# Fitting a nanobody to a DUF1444 protein

How does a binder grip a surface that mixes charged arginines, greasy side chains and exposed strand backbone? Each calls for different chemistry, and burying a polar group without a partner costs energy. That is the problem at this site on a DUF1444 domain-containing protein from the Telluria group. Every structure and binding effect here comes from computational prediction rather than measurement.

Target: MLKNGKVNSMNDGAAEFVTQEFLARAVAYLKSVDIAGGAAAVSLSEADSPVLRQVGSGLVVAYVVDEPQGLVYVQHRHLAEAGMDAAQLHRSAIANLDKLCSQHMRVEQHGPVFGVFVDGNFEASMFLLQALWQRDLAGLVDEGYMVAVPARDIMAFCDMASEEGVAALKEMVERVHENGDHLISRNTFRIRKPA

Starting nanobody: QVQLVESGGGLVQPGGSLRLSCAASGFTVSSYNLAWFRQAPGKEREGVSWLAADIGVETYVDSVKDRFTISRHNANNTVYLQMNMLKPEDTAIYYCAAGRPFVPSIRGLRFKYWGQGTQVTVSS

Structure prediction before any mutation:
């Protein structure tokens, strides 16, 4: 047996299965480019780098699994081990995020602005749920949304045509970035309803 | 191979409108993140607008908000920038850019593919 070589093939199927079960639990997780870059990811090999999807100016999706020691990021090596591509991971992780939201989500209105609440960890990540914008929240706006994700635990929106709503949303973003924690983006984002 | 070709630039009076087009080949515009950047004389290149793959999230720099609209037309594989209420400060070379949504590392979070640029001049 080669002591310094690769592990023999009798363990490859077990490792693939364990990694597939790990990846099946992944949830889509919204981060800023600055925070993702500041996590020392720049010193990692490609294989050890997190799987990232760009979704807007300064915004990325990472994929996280809730472990006893905290959230563990899915890396490119996990995809290779499991024989899964990034698109498959993304679809599965969005489905897992959607399940989380359907059990715990609340929408609260404050003037022209709506806030979305879940558990303090995945509010901003709900930005990624296409069904949310196309179906679940569609009755609250006319043609589309202006959305803000200033911190991990905050997703807020208004009707994109509401000048009062947009102004209130931007004001809230500035307040969060002055004193907030786990910051993501100072920007606002437009999402149009489907025709 | 991937190619982006801009058109529609030109000279326009303040308050006027232009529509920039970016014809894409070698990829499907709906599958990529798309953006417009601009570079004014003596300035660094800046992002103007971003259109995300799939969801279609639109982002704009504040100076063009409510005046510019990014869009894509999947049937002809083209990205557009509709520019209304143009101001002299909008004078720049405008670039179409595209990038894959998934990147091998954080270093790949920038747009890989760029057009040659098209000049927009807003002047009386």
């Amino acid at each position: 047996m080669l002591k310094n070589g690769k592990v023999n093939s009798m363990n490859d199927g077990a490792a693939e299965f364990v990694t597939q079960e790990f990846l099946a639990r992944a949830v889509a997780y919204l981060k800023s480019v600055d925070i993702a870059g500041g996590a020392a990811a720049v010193s990692l090999s490609e294989a050890d780098s997190p799987v990232l999807r760009q979704v807007g100016s300064g915004l990325v999706v990472a994929y996280v699994v809730d472990e006893p020691q905290g959230l563990v990021y899915v890396q490119h090596r996990h995809l290779a081990e499991a024989g899964m591509d990034a698109a498959q991971l993304h679809r599965s992780a969005i489905a897992n995020l959607d399940k989380l939201c359907s059990q715990h989500m609340r929408v609260e209105q404050h003037g022209p602005v709506f806030g979305v609440f879940v558990d303090g960890n995945f509010e901003a990540s709900m930005f990624l749920l296409q069904a949310l914008w196309q179906r679940d929240l569609a009755g609250l706006v006319d043609e589309g949304y202006m959305v803000a994700v200033p911190a991990r635990d905050i997703m807020a929106f208004c009707d994109m045509a509401s000048e009062e709503g947009v102004a209130a949303l931007k004001e809230m973003v500035e307040r969060v970035h002055e004193n907030g924690d786990h910051l993501i983006s100072r920007n606002t984002f437009r999402i149009r309803k489907p025709a | 191979q991937v190619q982006l070709v801009e058109s529609g630039g030109g000279l326009v009076q303040p308050g006027g409108s232009l529509r920039l087009s970016c014809a894409a080949s070698g990829f499907t515009v709906s599958s990529y993140n798309l953006a417009w950047f601009r570079q004014a004389p003596g300035k660094e290149r800046e992002g103007v607008s971003w259109l995300a793959a799939d969801i279609g999230v639109e982002t704009y720099v504040d100076s063009v908000k409510d005046r510019f609209t990014i869009s894509r037309h999947n049937a002809n594989n083209t990205v557009y920038l509709q520019m209304n209420m143009l101001k002299p400060e909008d004078t720049a070379i405008y670039y179409c850019a595209a990038g894959r949504p998934f990147v091998p590392s954080i270093r790949g979070l920038r747009f890989k593919y760029w057009g040659q640029g098209t000049q927009v001049t807003v002047s009386s």

Numbering runs sequentially along each chain, without an antibody scheme. Each candidate mutates the working design, the best nanobody so far.

## Val57 to Thr, Pro104 to Gly, Ile106 to Leu

The binder's Val57, in CDR2, packs against target Phe127, Phe189 and Ile191. In CDR3, Pro104 touches target Glu46 and Ile106 touches target Leu52. Mutating all three reduces predicted engagement. Thr57 hydrogen-bonds to the target backbone but loses Phe189, and Gly104 keeps only glancing contacts, so lost packing may be responsible.

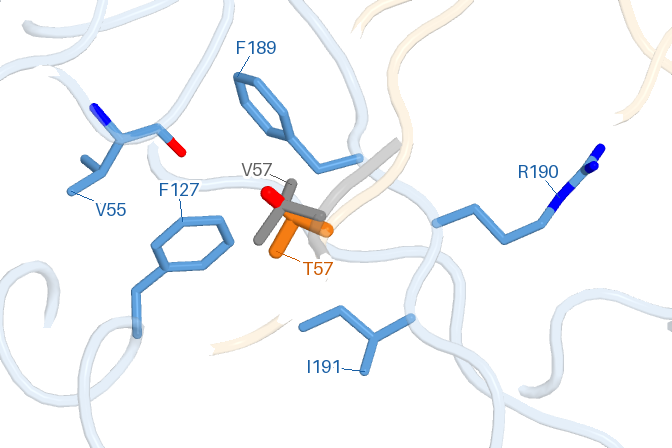
Val57 to Thr near target Phe127, Phe189 and Ile191, with the old side chain gray, the new one orange and target residues blue. Here and below, any dashes link polar atoms that lie close in one sampled model; the text counts only contacts that most of the models share.

## Ala53 to Gln, Pro101 to Leu

The binder's Ala53 grazes target Arg53, while Pro101 packs against that arginine and pairs backbones with target Gln54. The model suggests these mutations leave affinity far lower. No reliable pose emerges, so contacts cannot explain why.

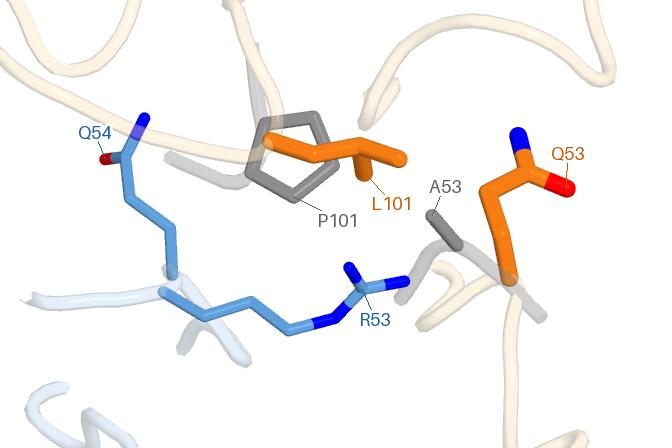
Pro101 to Leu and Ala53 to Gln, with target Arg53 and Gln54.

## Ala52 to Gly, Pro104 to Val

The binder's Ala52 rests on target Val55, and Pro104 on target Glu46. Upon mutation, the complex is predicted to form more readily, making this the working design. Val104 keeps its contact, while Gly52 only brushes the target. Removing a methyl group might let CDR2 settle better, though neither mutation is isolated.

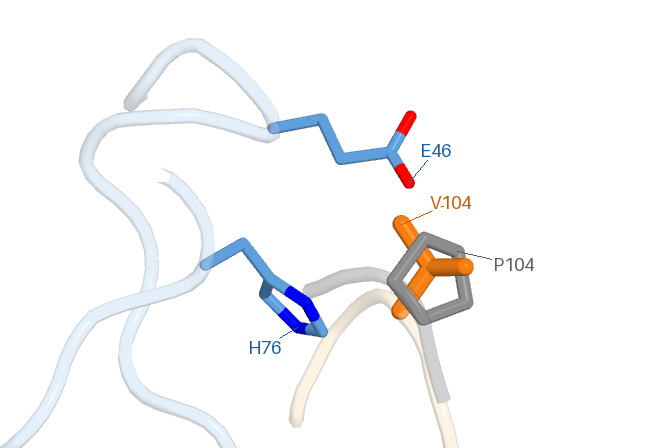
Pro104 to Val, with target Glu46 and His76.

## Ile55 to Val, Gly56 to Val

The binder's Ile55 sits against target Phe127, Gln130 and Trp133, and Gly56 skims target Arg190. This variant's predicted affinity comes out far behind. The shorter residue 55 packs only on target Leu128, and residue 56 adds little, suggesting an underfilled hydrophobic patch.

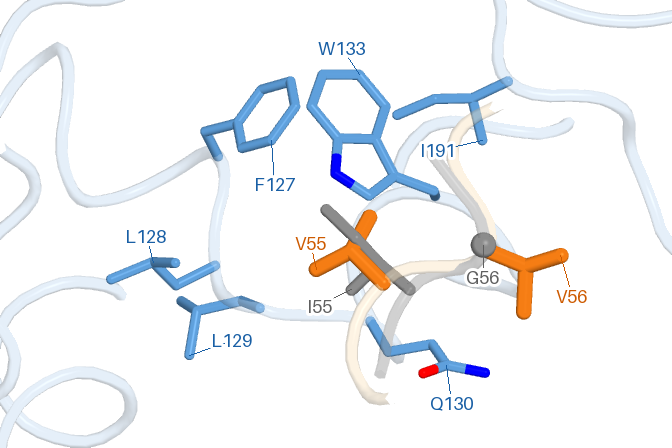
Ile55 to Val and Gly56 to Val, near target Phe127, Leu128 and Trp133.

## Asn33 to Phe, Arg107 to Ala

In CDR1, Asn33 hydrogen-bonds to the backbone of target Gln54; the binder's Arg107 has no steady partner. Predicted engagement improves, and both mutations carry forward. Phe33 lies across target Gln54, Gly56 and Ser57, while Ala107 stays uninvolved. A flat ring plausibly suits this stretch, where glycine leaves the backbone exposed.

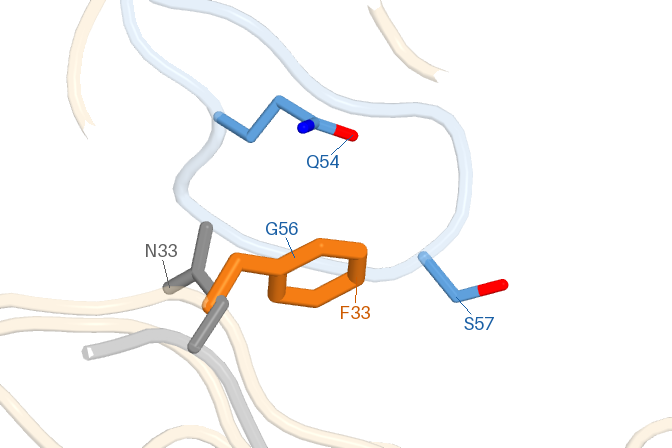
Asn33 to Phe, with target Gln54, Gly56 and Ser57.

## Ile106 to Leu, Lys112 to Gln

The binder's Ile106 now touches target Ile35 and Gly37, while Lys112 makes no lasting contact. Modelled affinity stays about where it was, and the working design stands. Leu106 moves to target Leu52, apparently trading one modest contact for another; Gln112 finds no partner.

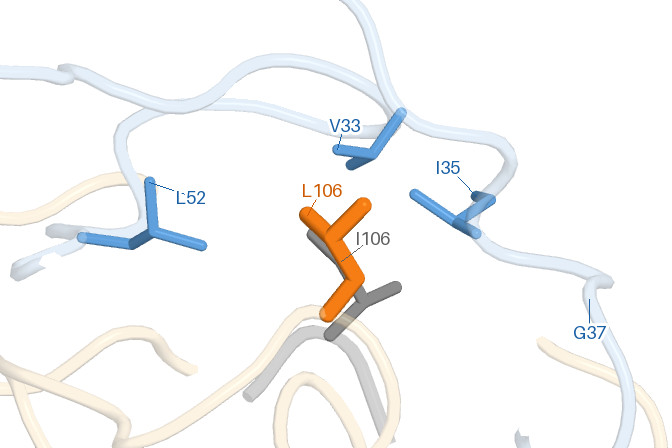
Ile106 to Leu, with target Ile35, Gly37 and Leu52.

## Ser31 to Thr, Leu109 to Val

The binder's Ser31 makes a backbone hydrogen bond to target Arg53. Leu109 makes one to target Gln54 and packs against it, Val33 and Val60. With both mutated, the complex is expected to form about as readily, so neither is kept. Those contacts fade, but binder residues 100, 101 and 103 gain interactions with Gln54, perhaps compensating.

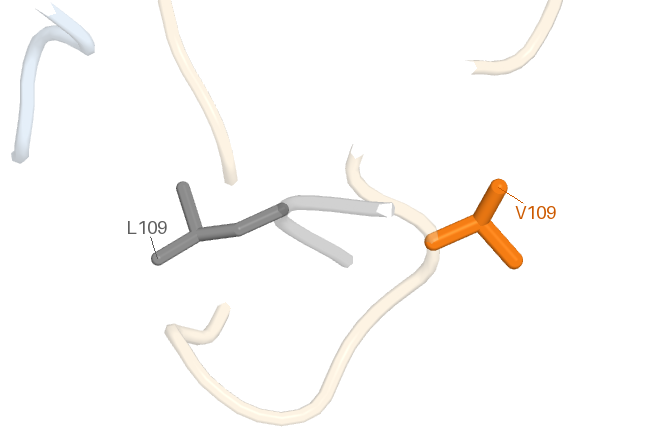
Leu109 to Val, with the old binder laid onto the new pose and no target residue close enough to draw.

## Asp54 to Asn, Gly99 to Arg

The binder's Asp54 forms a salt bridge with target Arg53, and Gly99 has no stable contact. This candidate comes out behind in predicted affinity. Asn54 still hydrogen-bonds to the arginine, and the new Arg99 reaches target Gln54. Losing a negative charge and adding a positive one probably suits this arginine-bearing strand poorly.

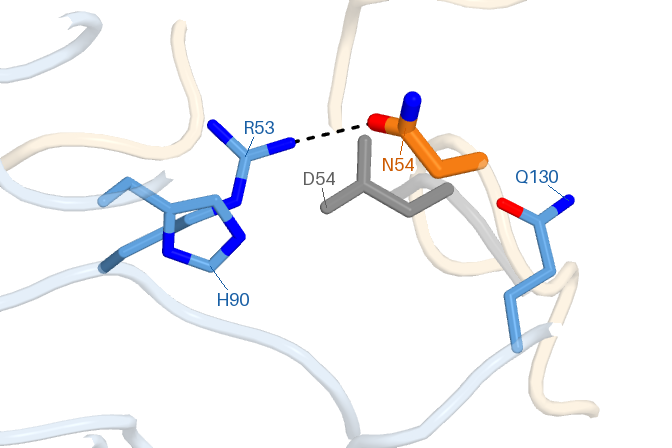
Asp54 to Asn, with target Arg53, His90 and Gln130.

## Ala53 to Thr, Arg100 to Asp, Ile106 to Leu

The binder's Ala53 grazes target residues 53 to 55, Arg100 lacks a steady partner, and Ile106 touches target Ile35 and Gly37. Computed engagement improves, and all three mutations join the working design. Thr53 hydrogen-bonds to target Arg53, and Leu106 meets target Leu52. Asp100 makes no steady contact but may help electrostatically. Since Leu106 brought no gain in earlier combinations, the other two seem likelier contributors.

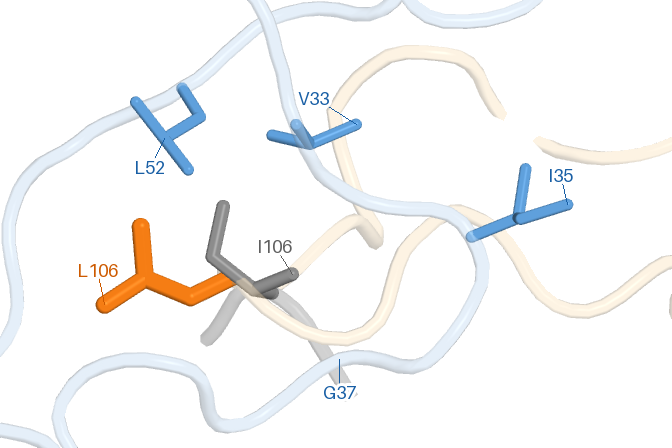
Ile106 to Leu, near target Ile35, Gly37 and Leu52.

## Gly52 to Ser, Ile55 to Thr

The binder's Gly52 brushes target Val55, while Ile55 nestles among target Leu128, Gln130, Trp133 and Ile191. The model suggests these mutations leave affinity much lower. Ser52 presses on the target valine, Thr55 makes only faint contacts, and binder Thr53 loses its hydrogen bond. A small polar residue seems ill suited to Ile55's greasy surroundings.

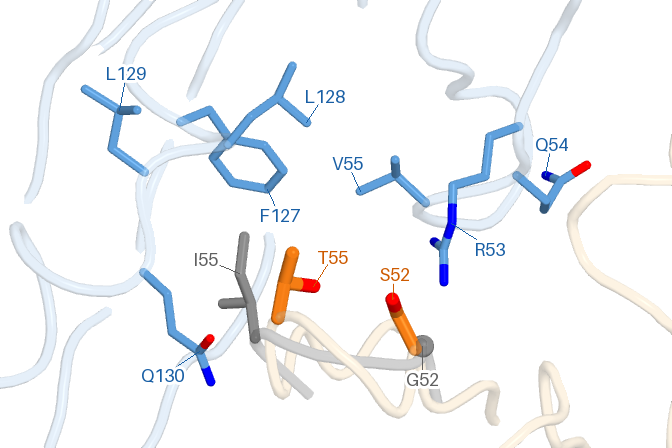
Ile55 to Thr and Gly52 to Ser, near target Val55, Phe127 and Leu128.

## Thr53 to Leu, Glu58 to Arg

The binder's Thr53 hydrogen-bonds to target Arg53. Glu58 packs against target Arg190 and Arg192, pairing backbones with the first and forming a salt bridge with the second. Upon mutation, the complex is predicted to form far less readily. Leu53 offers only packing, Arg58 disengages, and the pose shifts, likely reflecting repulsion between arginines.

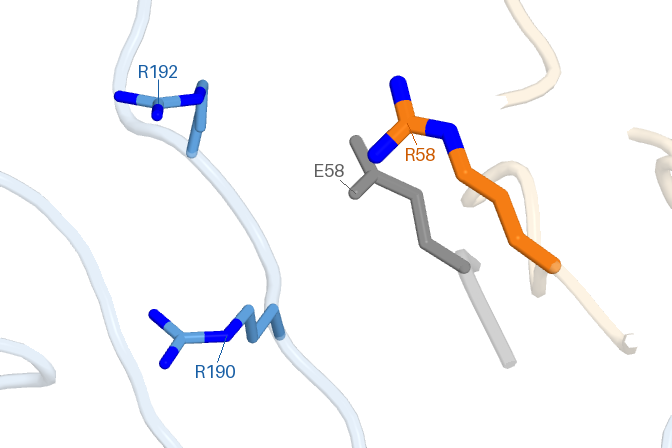
Glu58 to Arg, with target Arg190 and Arg192.

## Ile55 to Val, Glu58 to Tyr, Phe102 to Trp

The binder's Ile55 occupies the patch around target Trp133, Glu58 engages the arginine pair, and Phe102 contacts target Arg53, Ala86, Ala87 and His90. This variant falls far behind in predicted affinity. Both new rings pack extensively, but Tyr58 cannot form the salt bridge and residue 55 loses target Ile191. Added bulk apparently cannot repay those losses.

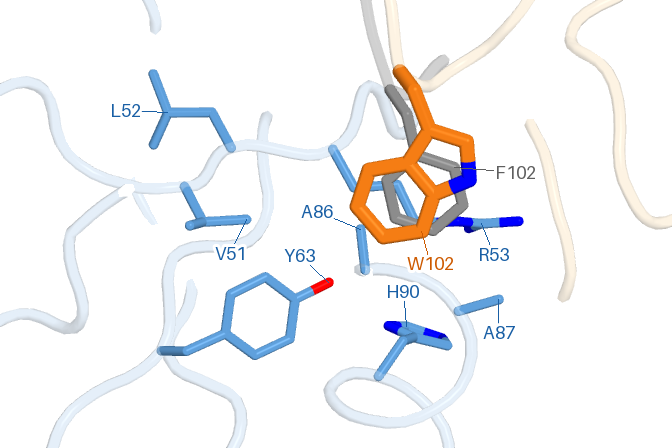
Phe102 to Trp, near target Arg53, Tyr63, Ala86 and His90.

## Gly52 to Trp, Asp54 to Ser, Gly56 to Gln

The binder's Gly52 and Gly56 lightly touch target Val55 and Arg190, respectively; Asp54 bonds to target Arg53 and Gln130. Predicted engagement drops sharply. Without a dependable pose, crowding and lost charge remain guesses.

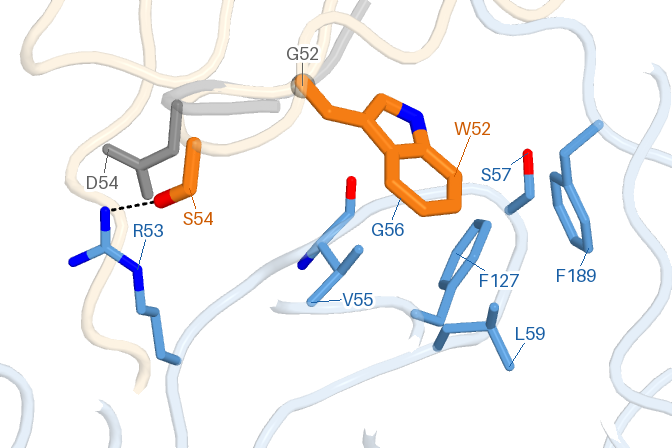
Gly52 to Trp and Asp54 to Ser, near target Arg53, Val55 and Phe127.

## Phe33 to Leu, Glu58 to Trp

The binder's Phe33 covers target residues 54 to 56, and Glu58 holds target Arg190 and Arg192. Modelled affinity ends up far lower. Leu33 reaches only target Gln54. Trp58 packs widely but loses both the salt bridge and the backbone pairing, again suggesting that bulk cannot replace polar complementarity here.

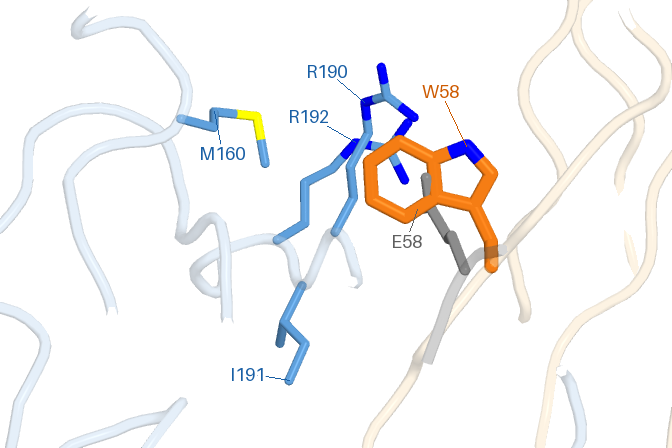
Glu58 to Trp, with target Met160, Arg190, Ile191 and Arg192.

## Gly52 to Asn, Phe102 to Leu

The binder's Gly52 skims target Val55, while Phe102 spans target Arg53, Ala86, Ala87 and His90. With these mutations, the complex is expected to form much less readily. Leu102 keeps only Arg53 and Ala86. Asn52 bonds to the target backbone, but binder Thr53 and Asp54 each lose a hydrogen bond, possibly because the loop is displaced.

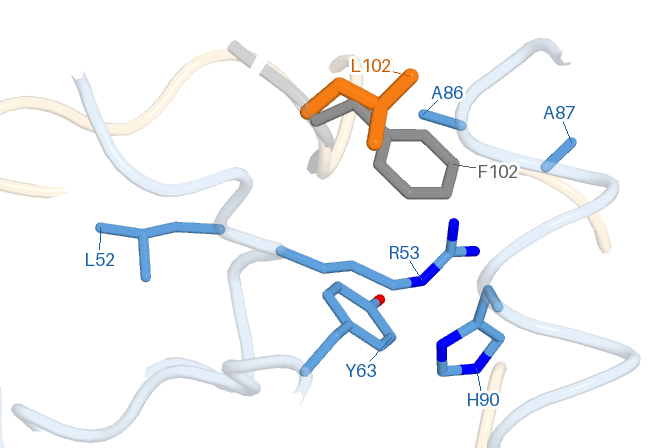
Phe102 to Leu, near target Arg53, Ala86, Ala87 and His90.

## Thr53 to Tyr, Ile55 to Leu, Thr59 to Lys

The binder's Thr53 bonds to target Arg53, Ile55 fills the hydrophobic patch, and Thr59 rests on target Ser57 and Phe189. Predicted affinity comes out far behind. The model finds no convincing pose, leaving the cause unresolved.

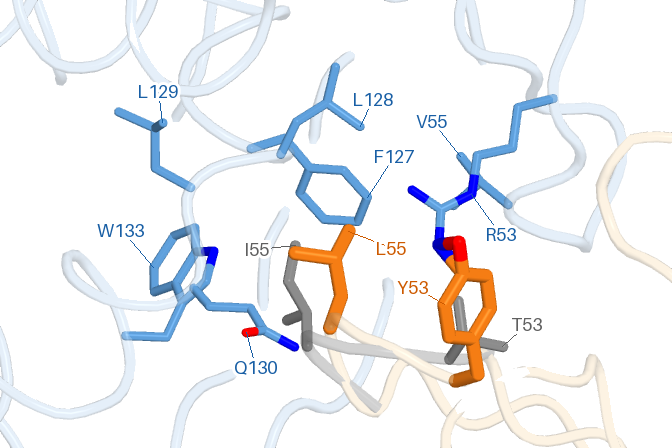
Ile55 to Leu and Thr53 to Tyr, near target Arg53, Leu128 and Trp133.

## Pro101 to Ala, Leu106 to Phe

The binder's Pro101 contacts target Arg53 and Gln54, and Leu106 touches target Leu52. The pair reduces computed engagement. Ala101 preserves its contacts and Phe106 adds target Pro50, but binder Val104 loses its packing. The contacts give no clear explanation; proline's rigidity may matter.

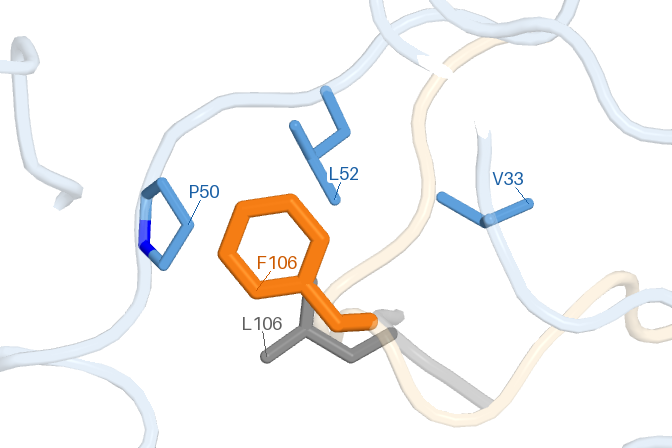
Leu106 to Phe, with target Val33, Pro50 and Leu52.

## Ile55 to Phe, Phe102 to Leu

The binder's Ile55 packs among target Leu128, Gln130, Trp133 and Ile191, and Phe102 stretches from target Arg53 to His90. The model suggests affinity stays roughly level, so the working design remains. Phe55 adds target Phe127, while Leu102 gives up Ala87 and His90, and the changes may cancel. This tolerance also points toward Asn52 as the larger problem in the earlier Leu102 candidate.

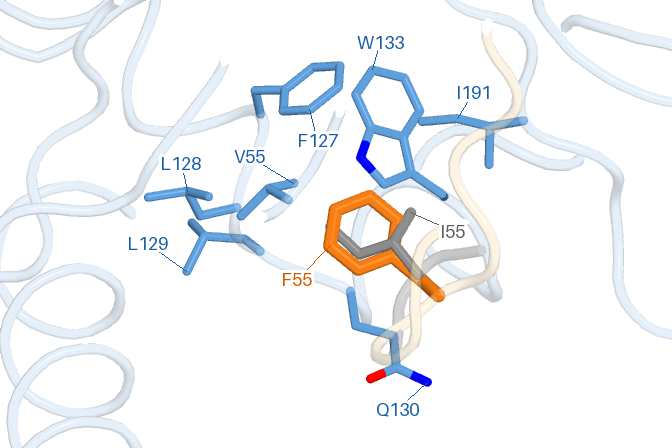
Ile55 to Phe, near target Phe127, Leu128, Trp133 and Ile191.

## The final design

The best design carries Phe33, Gly52, Thr53, Asp100, Val104, Leu106 and Ala107. Its interface is confidently modelled, and it is predicted to bind far better than the starting nanobody.

Final sequence: QVQLVESGGGLVQPGGSLRLSCAASGFTVSSYFLAWFRQAPGKEREGVSWLGTDIGVETYVDSVKDRFTISRHNANNTVYLQMNMLKPEDTAIYYCAAGDPFVVSLAGLRFKYWGQGTQVTVSS

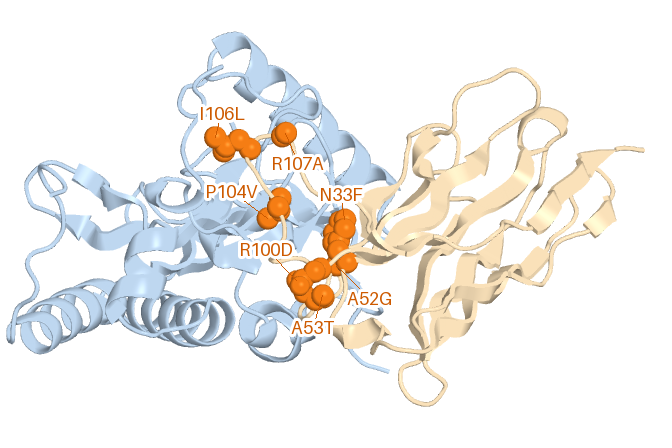
The whole final complex, with the target pale blue, the binder pale orange and side chains that differ from the start as orange spheres.

## What this target wants

The predictions favor acidic partners for the target's arginines: binder Asp54 for Arg53, Glu58 for Arg192 and Asp66 for Arg190. They favor substantial hydrophobic side chains between these, with Ile or Phe at binder position 55 facing target Leu128 and Trp133, and Val57 against target Phe127, Phe189 and Ile191.

Along the target strand, the preferred binder has an aromatic residue at 33, glycine at 52, a small hydrogen-bonding residue at 53 and proline at 101. Phe102 and Leu106 add hydrophobic contact, with some room for substitution.

Because the mutations came in groups, individual lessons are inferences. Still, the predictions argue against enlarging binder positions 52 or 56, putting long side chains at 53, shrinking 55, or trading the acids at 54 and 58 for neutral or positive residues.